Side-chain replacements in a nanobody designed against a bacterial SCP2 domain-containing protein

The target was a bacterial SCP2 domain-containing protein: MKLSFLLFVLFLKLSRAARTHTAFKNYIGTVQLRILIKTADNRWGRVFIFDQGRVLSKSGADHPFDAALVWSDPNTAFKVMLAGTDEATFAAAAGGKVKVEGMAYYIQWFNDAVKLIM

The starting nanobody, numbered sequentially like the target, was: EVQLVESGGGLVQPGGSLRLSCAASGRNGIVFTMGWFRQAPGKGRELVASIQGFSGYTYYPDSVEGRFTISRDNAKRMVYLQMNSLRAEDTAVYYCAAIAIDPDQGLYVYWGQGTQVTVSS

The predicted pose of the binder on its target:
């Protein structure tokens, strides 16, 4: 579906940046983190795995994580992530459409990592 | 819970400047993004500036680009909006807003009470 494709494209961009983008490489350093993006019904998701300079991932919502960003539904997740604007993010948060599980500061870390490559 | 308090609003002539301040307090959560919204009578609320919590990345819509500047003081937990070259259409109530996590790990928008900015000759 649309969200799964967007998450896969995001993975490809992050993985490429880990090899070729100097600022991104410096930002992620040698961290070891698992960031899960999923929908609340657990039907859709992808875990992004940062492992000492590498970025890996697995499709699906049923994976161990250090932090998870949980969207109310896949259409909202797709629209907000595709738009990439703070206005869309504020609107989703105001509507209660997104939650965090686990260590919340790692979600902010991940968001800033993504912003570096967009 | 996050509490936001704005200050710095007032009456100003066209072409003038104002600096709005927003103090954040009462936190035990993470503030992801801070921003300034405005709402004129009879209109919807619109974002006029935002700043990311870690990176400091800023955003402005075309209507204020080049005239408004958002900034933050990490030590004081303050966010500012410098508004230059003010126009009558900038007249609105300005709200400080923050995306932050609450105790049940929801991402919520917290709002200040608002400060009036009036641009009139």
């Amino acid at each position: 579906m649309k969200l799964s494709f967007l998450l896969f494209v995001l993975f490809l961009k992050l993985s490429r940046a880990a090899r070729t983008h100097t600022a991104f490489k410096n930002y992620i350093g040698t961290v070891q983190l698992r960031i899960l993006i999923k929908t609340a019904d657990n039907r859709w998701g992808r875990v992004f795995i940062f492992d000492q300079g590498r970025v890996l991932s697995k499709s699906g919502a049923d994976h161990p994580f250090d932090a998870a960003l949980v969207w109310s539904d896949p259409n909202t997740a797709f629209k907000v992530m595709l738009a990439g604007t703070d206005e869309a993010t504020f609107a989703a948060a105001a509507g209660g459409k997104v939650k965090v599980e686990g260590m919340a500061y790692y979600i902010q870390w991940f968001n800033d990592a993504v912003k570096l490559i967009m | 819970e996050v509490q936001l308090v704005e200050s710095g609003g007032g009456l100003v002539q066209p072409g003038g400047s104002l600096r709005l301040s927003c103090a954040a307090s009462g936190r035990n959560g993470i503030v992801f993004t801070m921003g300034w919204f405005r709402q004129a009578p009879g209109k919807g609320r619109e974002l006029v500036a935002s700043i990311q919590g870690f990176s400091g990345y800023t955003y402005y819509p075309d209507s204020v680009e080049g005239r408004f500047t958002i900034s933050r003081d990490n030590a004081k937990r303050m966010v500012y909006l410098q508004m230059n070259s003010l126009r009558a259409e900038d007249t609105a109530v300005y709200y400080c807003a923050a995306i932050a996590i609450d105790p049940d790990q929801g991402l919520y928008v917290y709002w200040g009470q608002g400060t009036q900015v009036t641009v009139s000759s």

All structures and effects on binding described here were computed, and none was measured experimentally.

The first variant carried Ile99Val in CDR3 and was a poorer predicted binder than its parent, the starting design. Isoleucine had rested against Thr89, Phe90 and Ala93 on a target helix. With valine, one carbon smaller, the nanobody could not be placed reliably, suggesting that this largely nonpolar patch needed the longer side chain. Ile99 was kept.

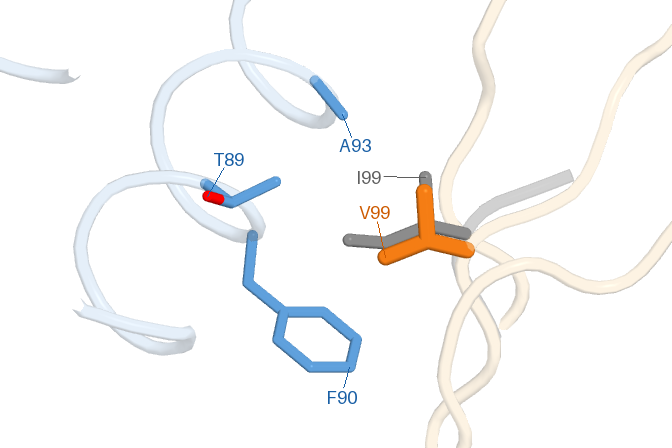
Ile99Val is shown with the old side chain in gray, the new one in orange, and target residues Thr89, Phe90 and Ala93 in blue. In every panel, a dashed line is a polar contact in that particular model; some don't hold up in repeat predictions, and the text doesn't count them.

Gln105Thr and Val109Tyr, made together in CDR3, were strongly disfavored by the calculation. Gln105 had formed hydrogen bonds to the target backbone at Val100 and Gly102, while Val109 lay against target Phe90, Ala93 and Ala94. The variant gave no dependable binding arrangement. Tyrosine may have been too bulky so close to the helix, but neither replacement could be blamed individually.

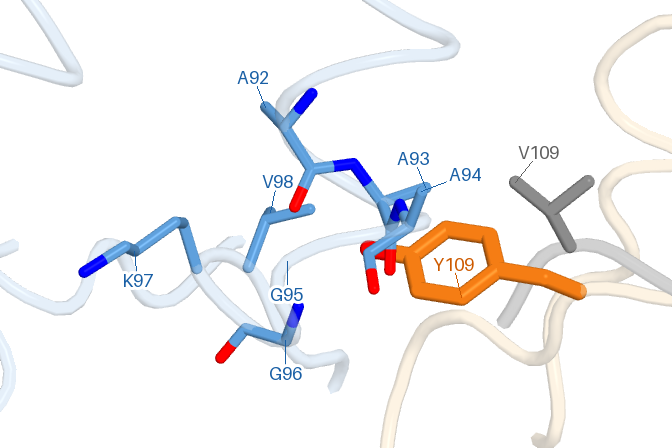
Val109Tyr is shown near target residues Ala92 through Val98, with the variant laid onto the parent's pose.

With Gln105Gly alone, the modelled interface improved. Glycine gave up the hydrogen bond to target Gly102 but kept the one to Val100, which joined two backbones and needed no side chain. Elsewhere, binder Tyr59 gained a hydrogen bond and packing with target Glu87, and binder Leu107 reached target Lys99. Glycine's flexibility may have let the nanobody settle more closely. This variant became the parent.

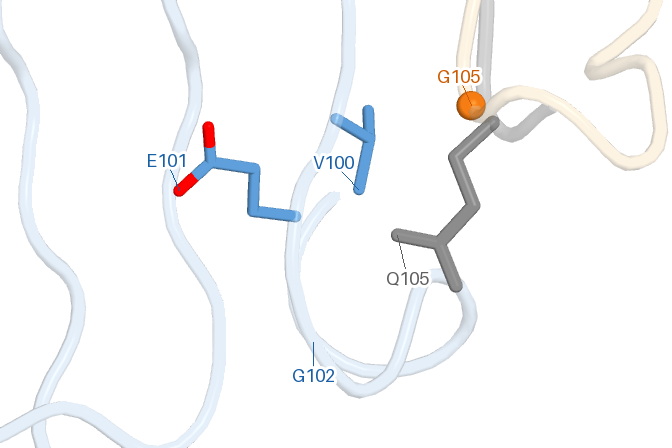
Gln105Gly is shown beside target Val100, Glu101 and Gly102.

Ser55Lys in CDR2, combined with Ile99Tyr in CDR3, came out far behind in the prediction. Ser55 had bonded to target Asp112 through both its backbone and its hydroxyl, and Ile99 had covered the patch around target Phe90. No reliable complex emerged. Lysine, despite its complementary charge, may have been unable to reproduce serine's short-range bonding, or tyrosine may have crowded the helix.

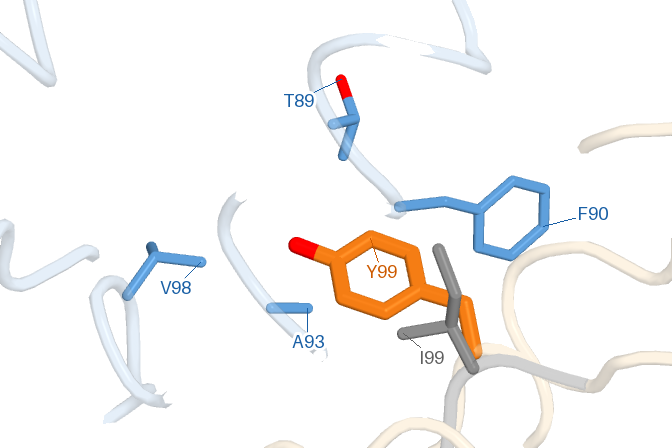
Ile99Tyr is shown with target Thr89, Phe90, Ala93 and Val98.

The pairing of Phe32Tyr in CDR1 with Ser50Arg in CDR2 was predicted to be severely damaging. In the parent, Phe32 met target Ile107, Gln108 and Asn111, and Ser50 formed a hydrogen bond with target Asp86. The variant's placement was too uncertain to assign contacts. Arginine might not have fitted where serine did, although the added hydroxyl at position 32 could also have contributed.

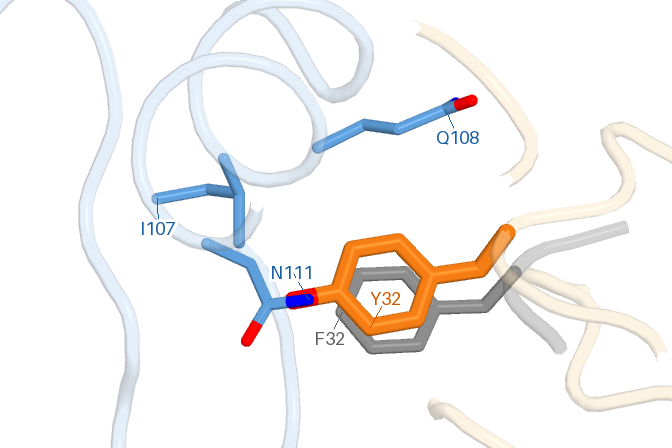
Phe32Tyr is shown beside target Ile107, Gln108 and Asn111.

Phe32Gln was disfavored by the calculation. The ring's packing against target Ile107, Gln108 and Asn111 gave way to a backbone hydrogen bond with Gln108. Binder Tyr59 also lost its hold on target Glu87, and binder Leu107 lost its backbone bond to target Val98. These losses in other loops suggested that, in this parent, the ring helped to seat the whole nanobody.

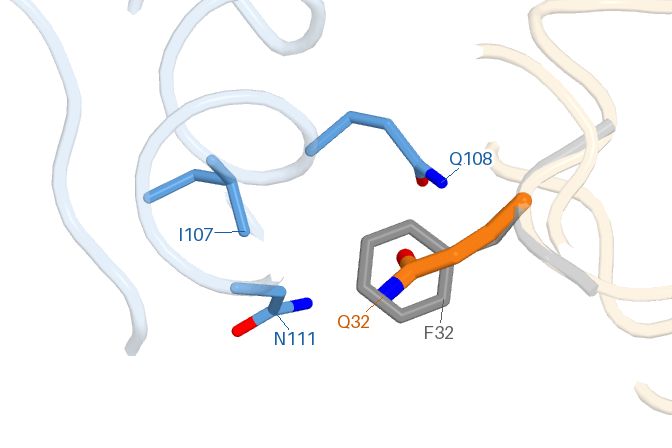
Phe32Gln is shown with target Ile107, Gln108 and Asn111.

When Val31His in CDR1 was combined with Leu107Trp in CDR3, the modelled interface deteriorated. Position 31 only grazed the target with either side chain. Tryptophan kept leucine's contacts with target Val98, Lys99 and Val100 and extended to Leu69, Thr89, Ala93 and Ile107. However, the backbone bond to Val98 disappeared, and binder Phe32 lost its packing against target Ile107 and Gln108. The large ring may have gained local contact at the expense of the overall fit, though its effect was not isolated.

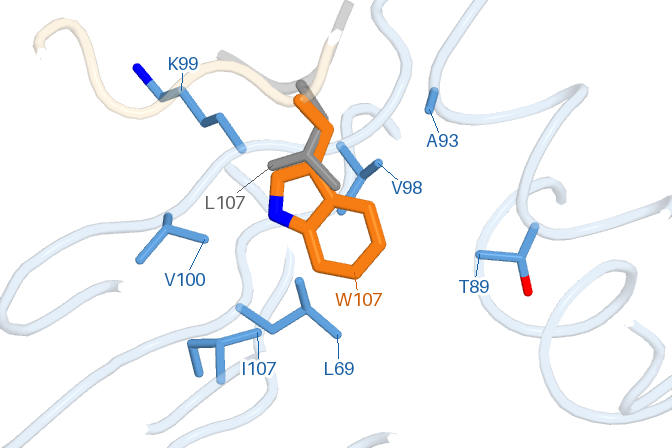
Leu107Trp is shown among target Leu69, Thr89, Ala93, Val98, Lys99, Val100 and Ile107.

A variant with Tyr59Gln in CDR2 and Ile99Phe in CDR3 was a much poorer predicted binder. It removed both the tyrosine that bonded to target Glu87 and the branched side chain beside target Phe90, and it could not be positioned with confidence. The resemblance to the Ile99Tyr variant suggested that aromatic rings suited position 99 badly, but each had been accompanied by a second replacement.

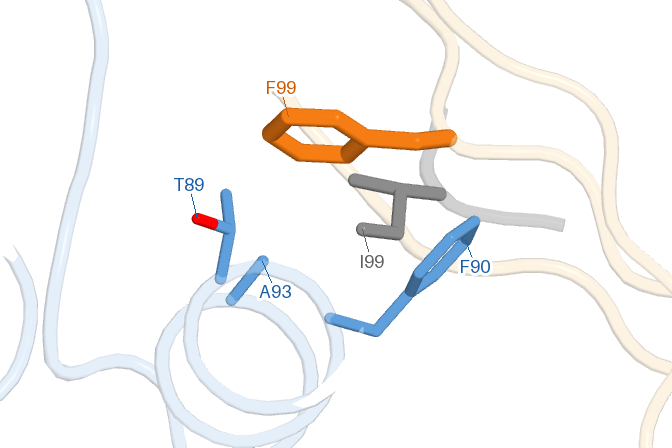
Ile99Phe is shown against target Thr89, Phe90 and Ala93.

Phe32Asn, in CDR1, came out behind in the prediction. Asparagine still touched target Gln108 but no longer Ile107 or Asn111. As with glutamine, the links from binder Tyr59 to target Glu87 were lost, along with the backbone bond from binder Leu107 to target Val98. A small polar amide apparently could not stand in for the ring's broad nonpolar surface in this parent.

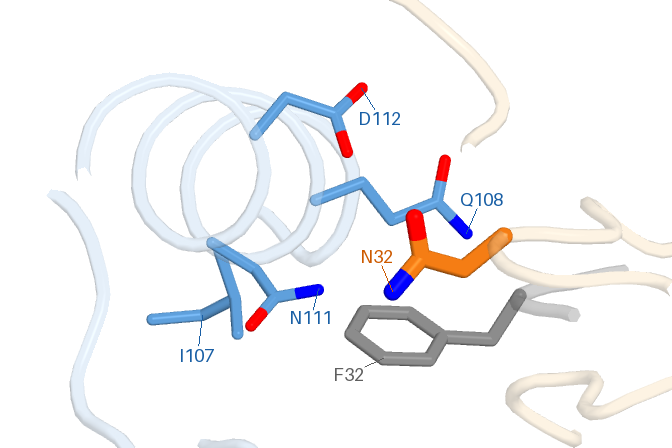
Phe32Asn is shown near target Ile107, Gln108, Asn111 and Asp112.

The CDR3 replacement Gly105Asp was predicted to be damaging. Where glycine had bonded to the backbone of target Val100, aspartate made only a glancing contact. Binder Leu107 lost its backbone bond to target Val98, and binder Tyr59 parted from target Glu87. A charged, less flexible residue may have kept the loop from lining up with the target strand.

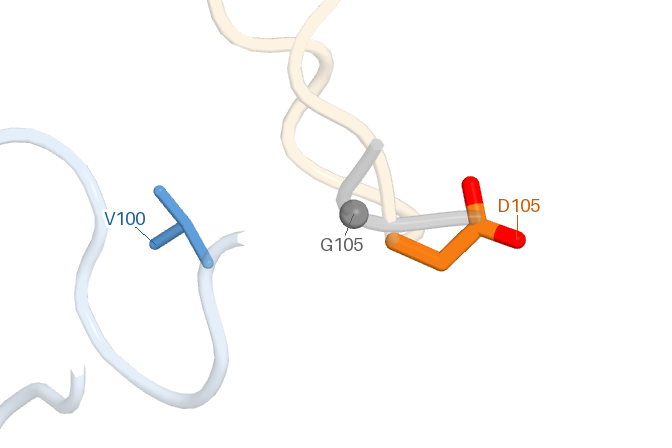
Gly105Asp is shown beside target Val100.

With Ala98Leu and Val109Met in CDR3, the modelled interface deteriorated sharply. Ala98 had only brushed target Phe90, whereas Val109 had sat against Phe90, Ala93 and Ala94. No trustworthy arrangement was found for the variant. Both replacements added bulk while remaining hydrophobic, so crowding was a plausible cause, though its source was unresolved.

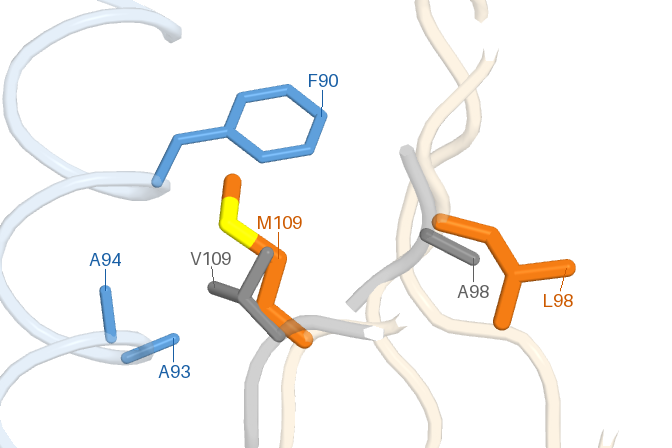
Ala98Leu and Val109Met are shown with target Phe90, Ala93 and Ala94.

Phe54Leu, in CDR2, came out far ahead in the prediction. Phenylalanine had contacted target Tyr105, Gln108 and Asp112. Leucine kept the first two and exchanged the charged Asp112 for Trp109, a more natural partner for a hydrocarbon side chain. Binder Ile30 also gained contact with target Gln108, as did binder Gln52 with target Lys115, although binder Leu107 lost target Lys99. The smaller, branched residue probably fitted this helix more snugly, and the variant became the parent.

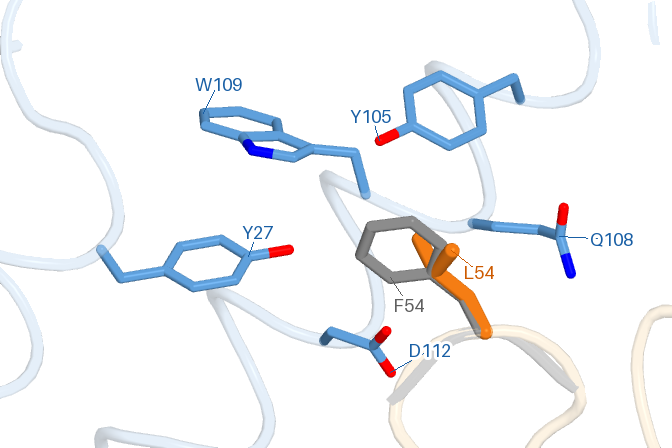
Phe54Leu is shown among target Tyr27, Tyr105, Gln108, Trp109 and Asp112.

Tyr57Phe in CDR2 and Leu107Val in CDR3 together gave a better predicted binder. Phe57 lay against target Lys115 and Leu116 just as tyrosine had, so those contacts did not need the hydroxyl. Val107 still touched target Val98 and gained Ala93 and Lys99, but lost Val100 and the backbone bond to Val98. This mixed exchange did not clearly explain the gain, and neither replacement could be credited alone. Both were carried into the new parent.

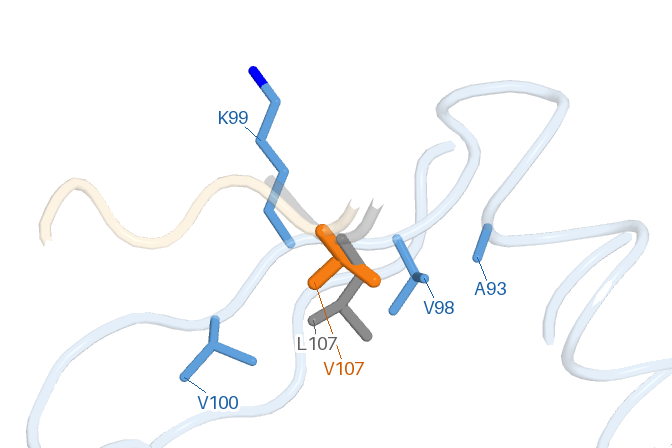
Leu107Val is shown with target Ala93, Val98, Lys99 and Val100.

Phe32Gln, repeated on this parent, was predicted to be tolerated, with essentially no change. Glutamine kept contact with target Gln108 and lost Ile107 and Asn111, but the distant losses seen earlier did not recur. The intervening replacements may have made the interface less dependent on the ring. Since nothing was gained, Phe32 stayed.

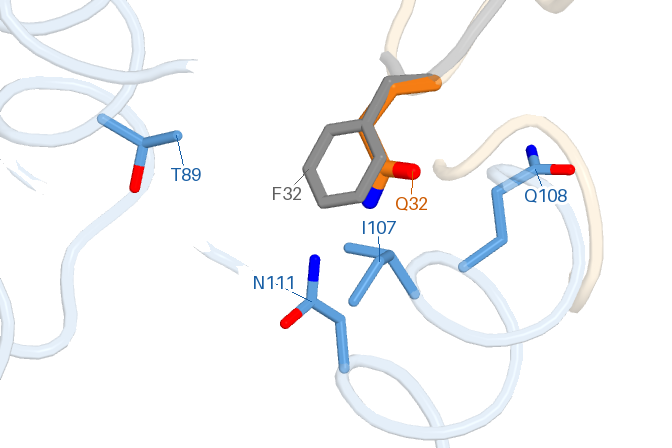
Phe32Gln is shown near target Thr89, Ile107, Gln108 and Asn111.

The CDR1 replacement Ile30Phe was disfavored by the calculation. Both side chains met target Ala104, Tyr105 and Gln108, but the neighboring binder residue Val31 lost its backbone hydrogen bond to Gln108. The larger ring found no new partner and may have displaced the loop.

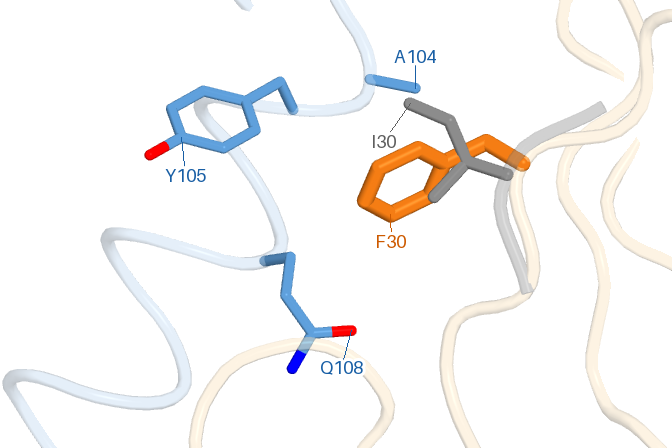
Ile30Phe is shown against target Ala104, Tyr105 and Gln108.

Ser55Trp in CDR2 produced a poorer predicted binder. Tryptophan reached target Tyr27 and Leu116 but gave up serine's hydrogen bonds to Asp112. Binder Leu54 picked up a backbone bond to that aspartate while losing target Trp109. Binder Phe32 and Gln52 also lost contact with target Ile107 and Lys115, respectively. The new hydrophobic contacts apparently did not compensate for these disturbances along the helix.

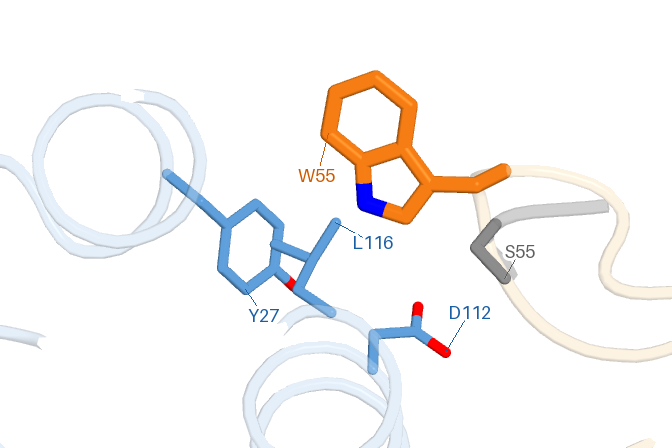
Ser55Trp is shown with target Tyr27, Asp112 and Leu116.

Ile101Leu, in CDR3, came out about level with the parent in the prediction. Leucine retained contact with target Val100 but not Ala104. Binder Val107 gained a backbone bond to target Val98, while binder Ile30 lost target Tyr105, and binder Phe32 and Gln52 lost their links to target Asn111. The changes seemed to offset one another, and Ile101 was kept.

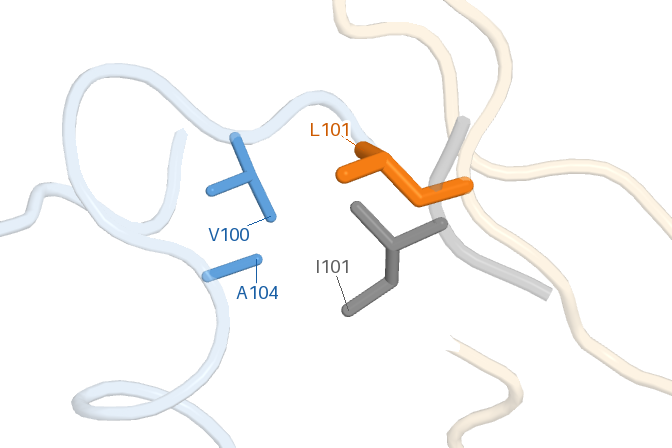
Ile101Leu is shown beside target Val100 and Ala104.

The best design combined Phe54Leu, Tyr57Phe, Gln105Gly and Leu107Val. Its interface was modelled with confidence, and it was a far better predicted binder than the starting nanobody.

Its sequence was: EVQLVESGGGLVQPGGSLRLSCAASGRNGIVFTMGWFRQAPGKGRELVASIQGLSGFTYYPDSVEGRFTISRDNAKRMVYLQMNSLRAEDTAVYYCAAIAIDPDGGVYVYWGQGTQVTVSS

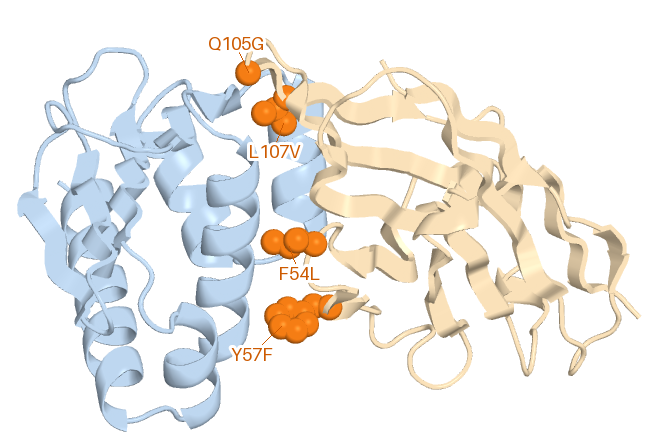
The whole final complex is shown with the target in pale blue, the binder in pale orange, and the side chains that differ from the start as orange spheres.

Against this target, the predictions favored closely fitting side chains of moderate size. The helix around target Phe90 was covered by binder Thr33, Phe37, Ala97, Ile99 and Val109, with isoleucine preferred even to valine at 99. The helical stretch from target Ala104 to Leu116 favored aliphatic residues over phenylalanine at binder positions 30 and 54. It accommodated phenylalanine at 57 and 32, although the ring at 32 mattered only in the earlier parent. Along the target strand from Val98 to Val100, the preferred binder had glycine at 105, isoleucine or leucine at 101, and valine at 107, the last tested only alongside Phe57.

The favored models also kept hydroxyl-bearing residues opposite the target's acidic groups, with binder Ser50, Tyr59 and Ser55 bonding to Asp86, Glu87 and Asp112, respectively, and binder Gln52 linking target Asp86 and Asn111. The predictions argued against aspartate at binder position 105 and tryptophan at 55. Less certainly, because the replacements came in pairs, they argued against lysine at 55, arginine at 50, and added bulk at 98, 99, 107 or 109.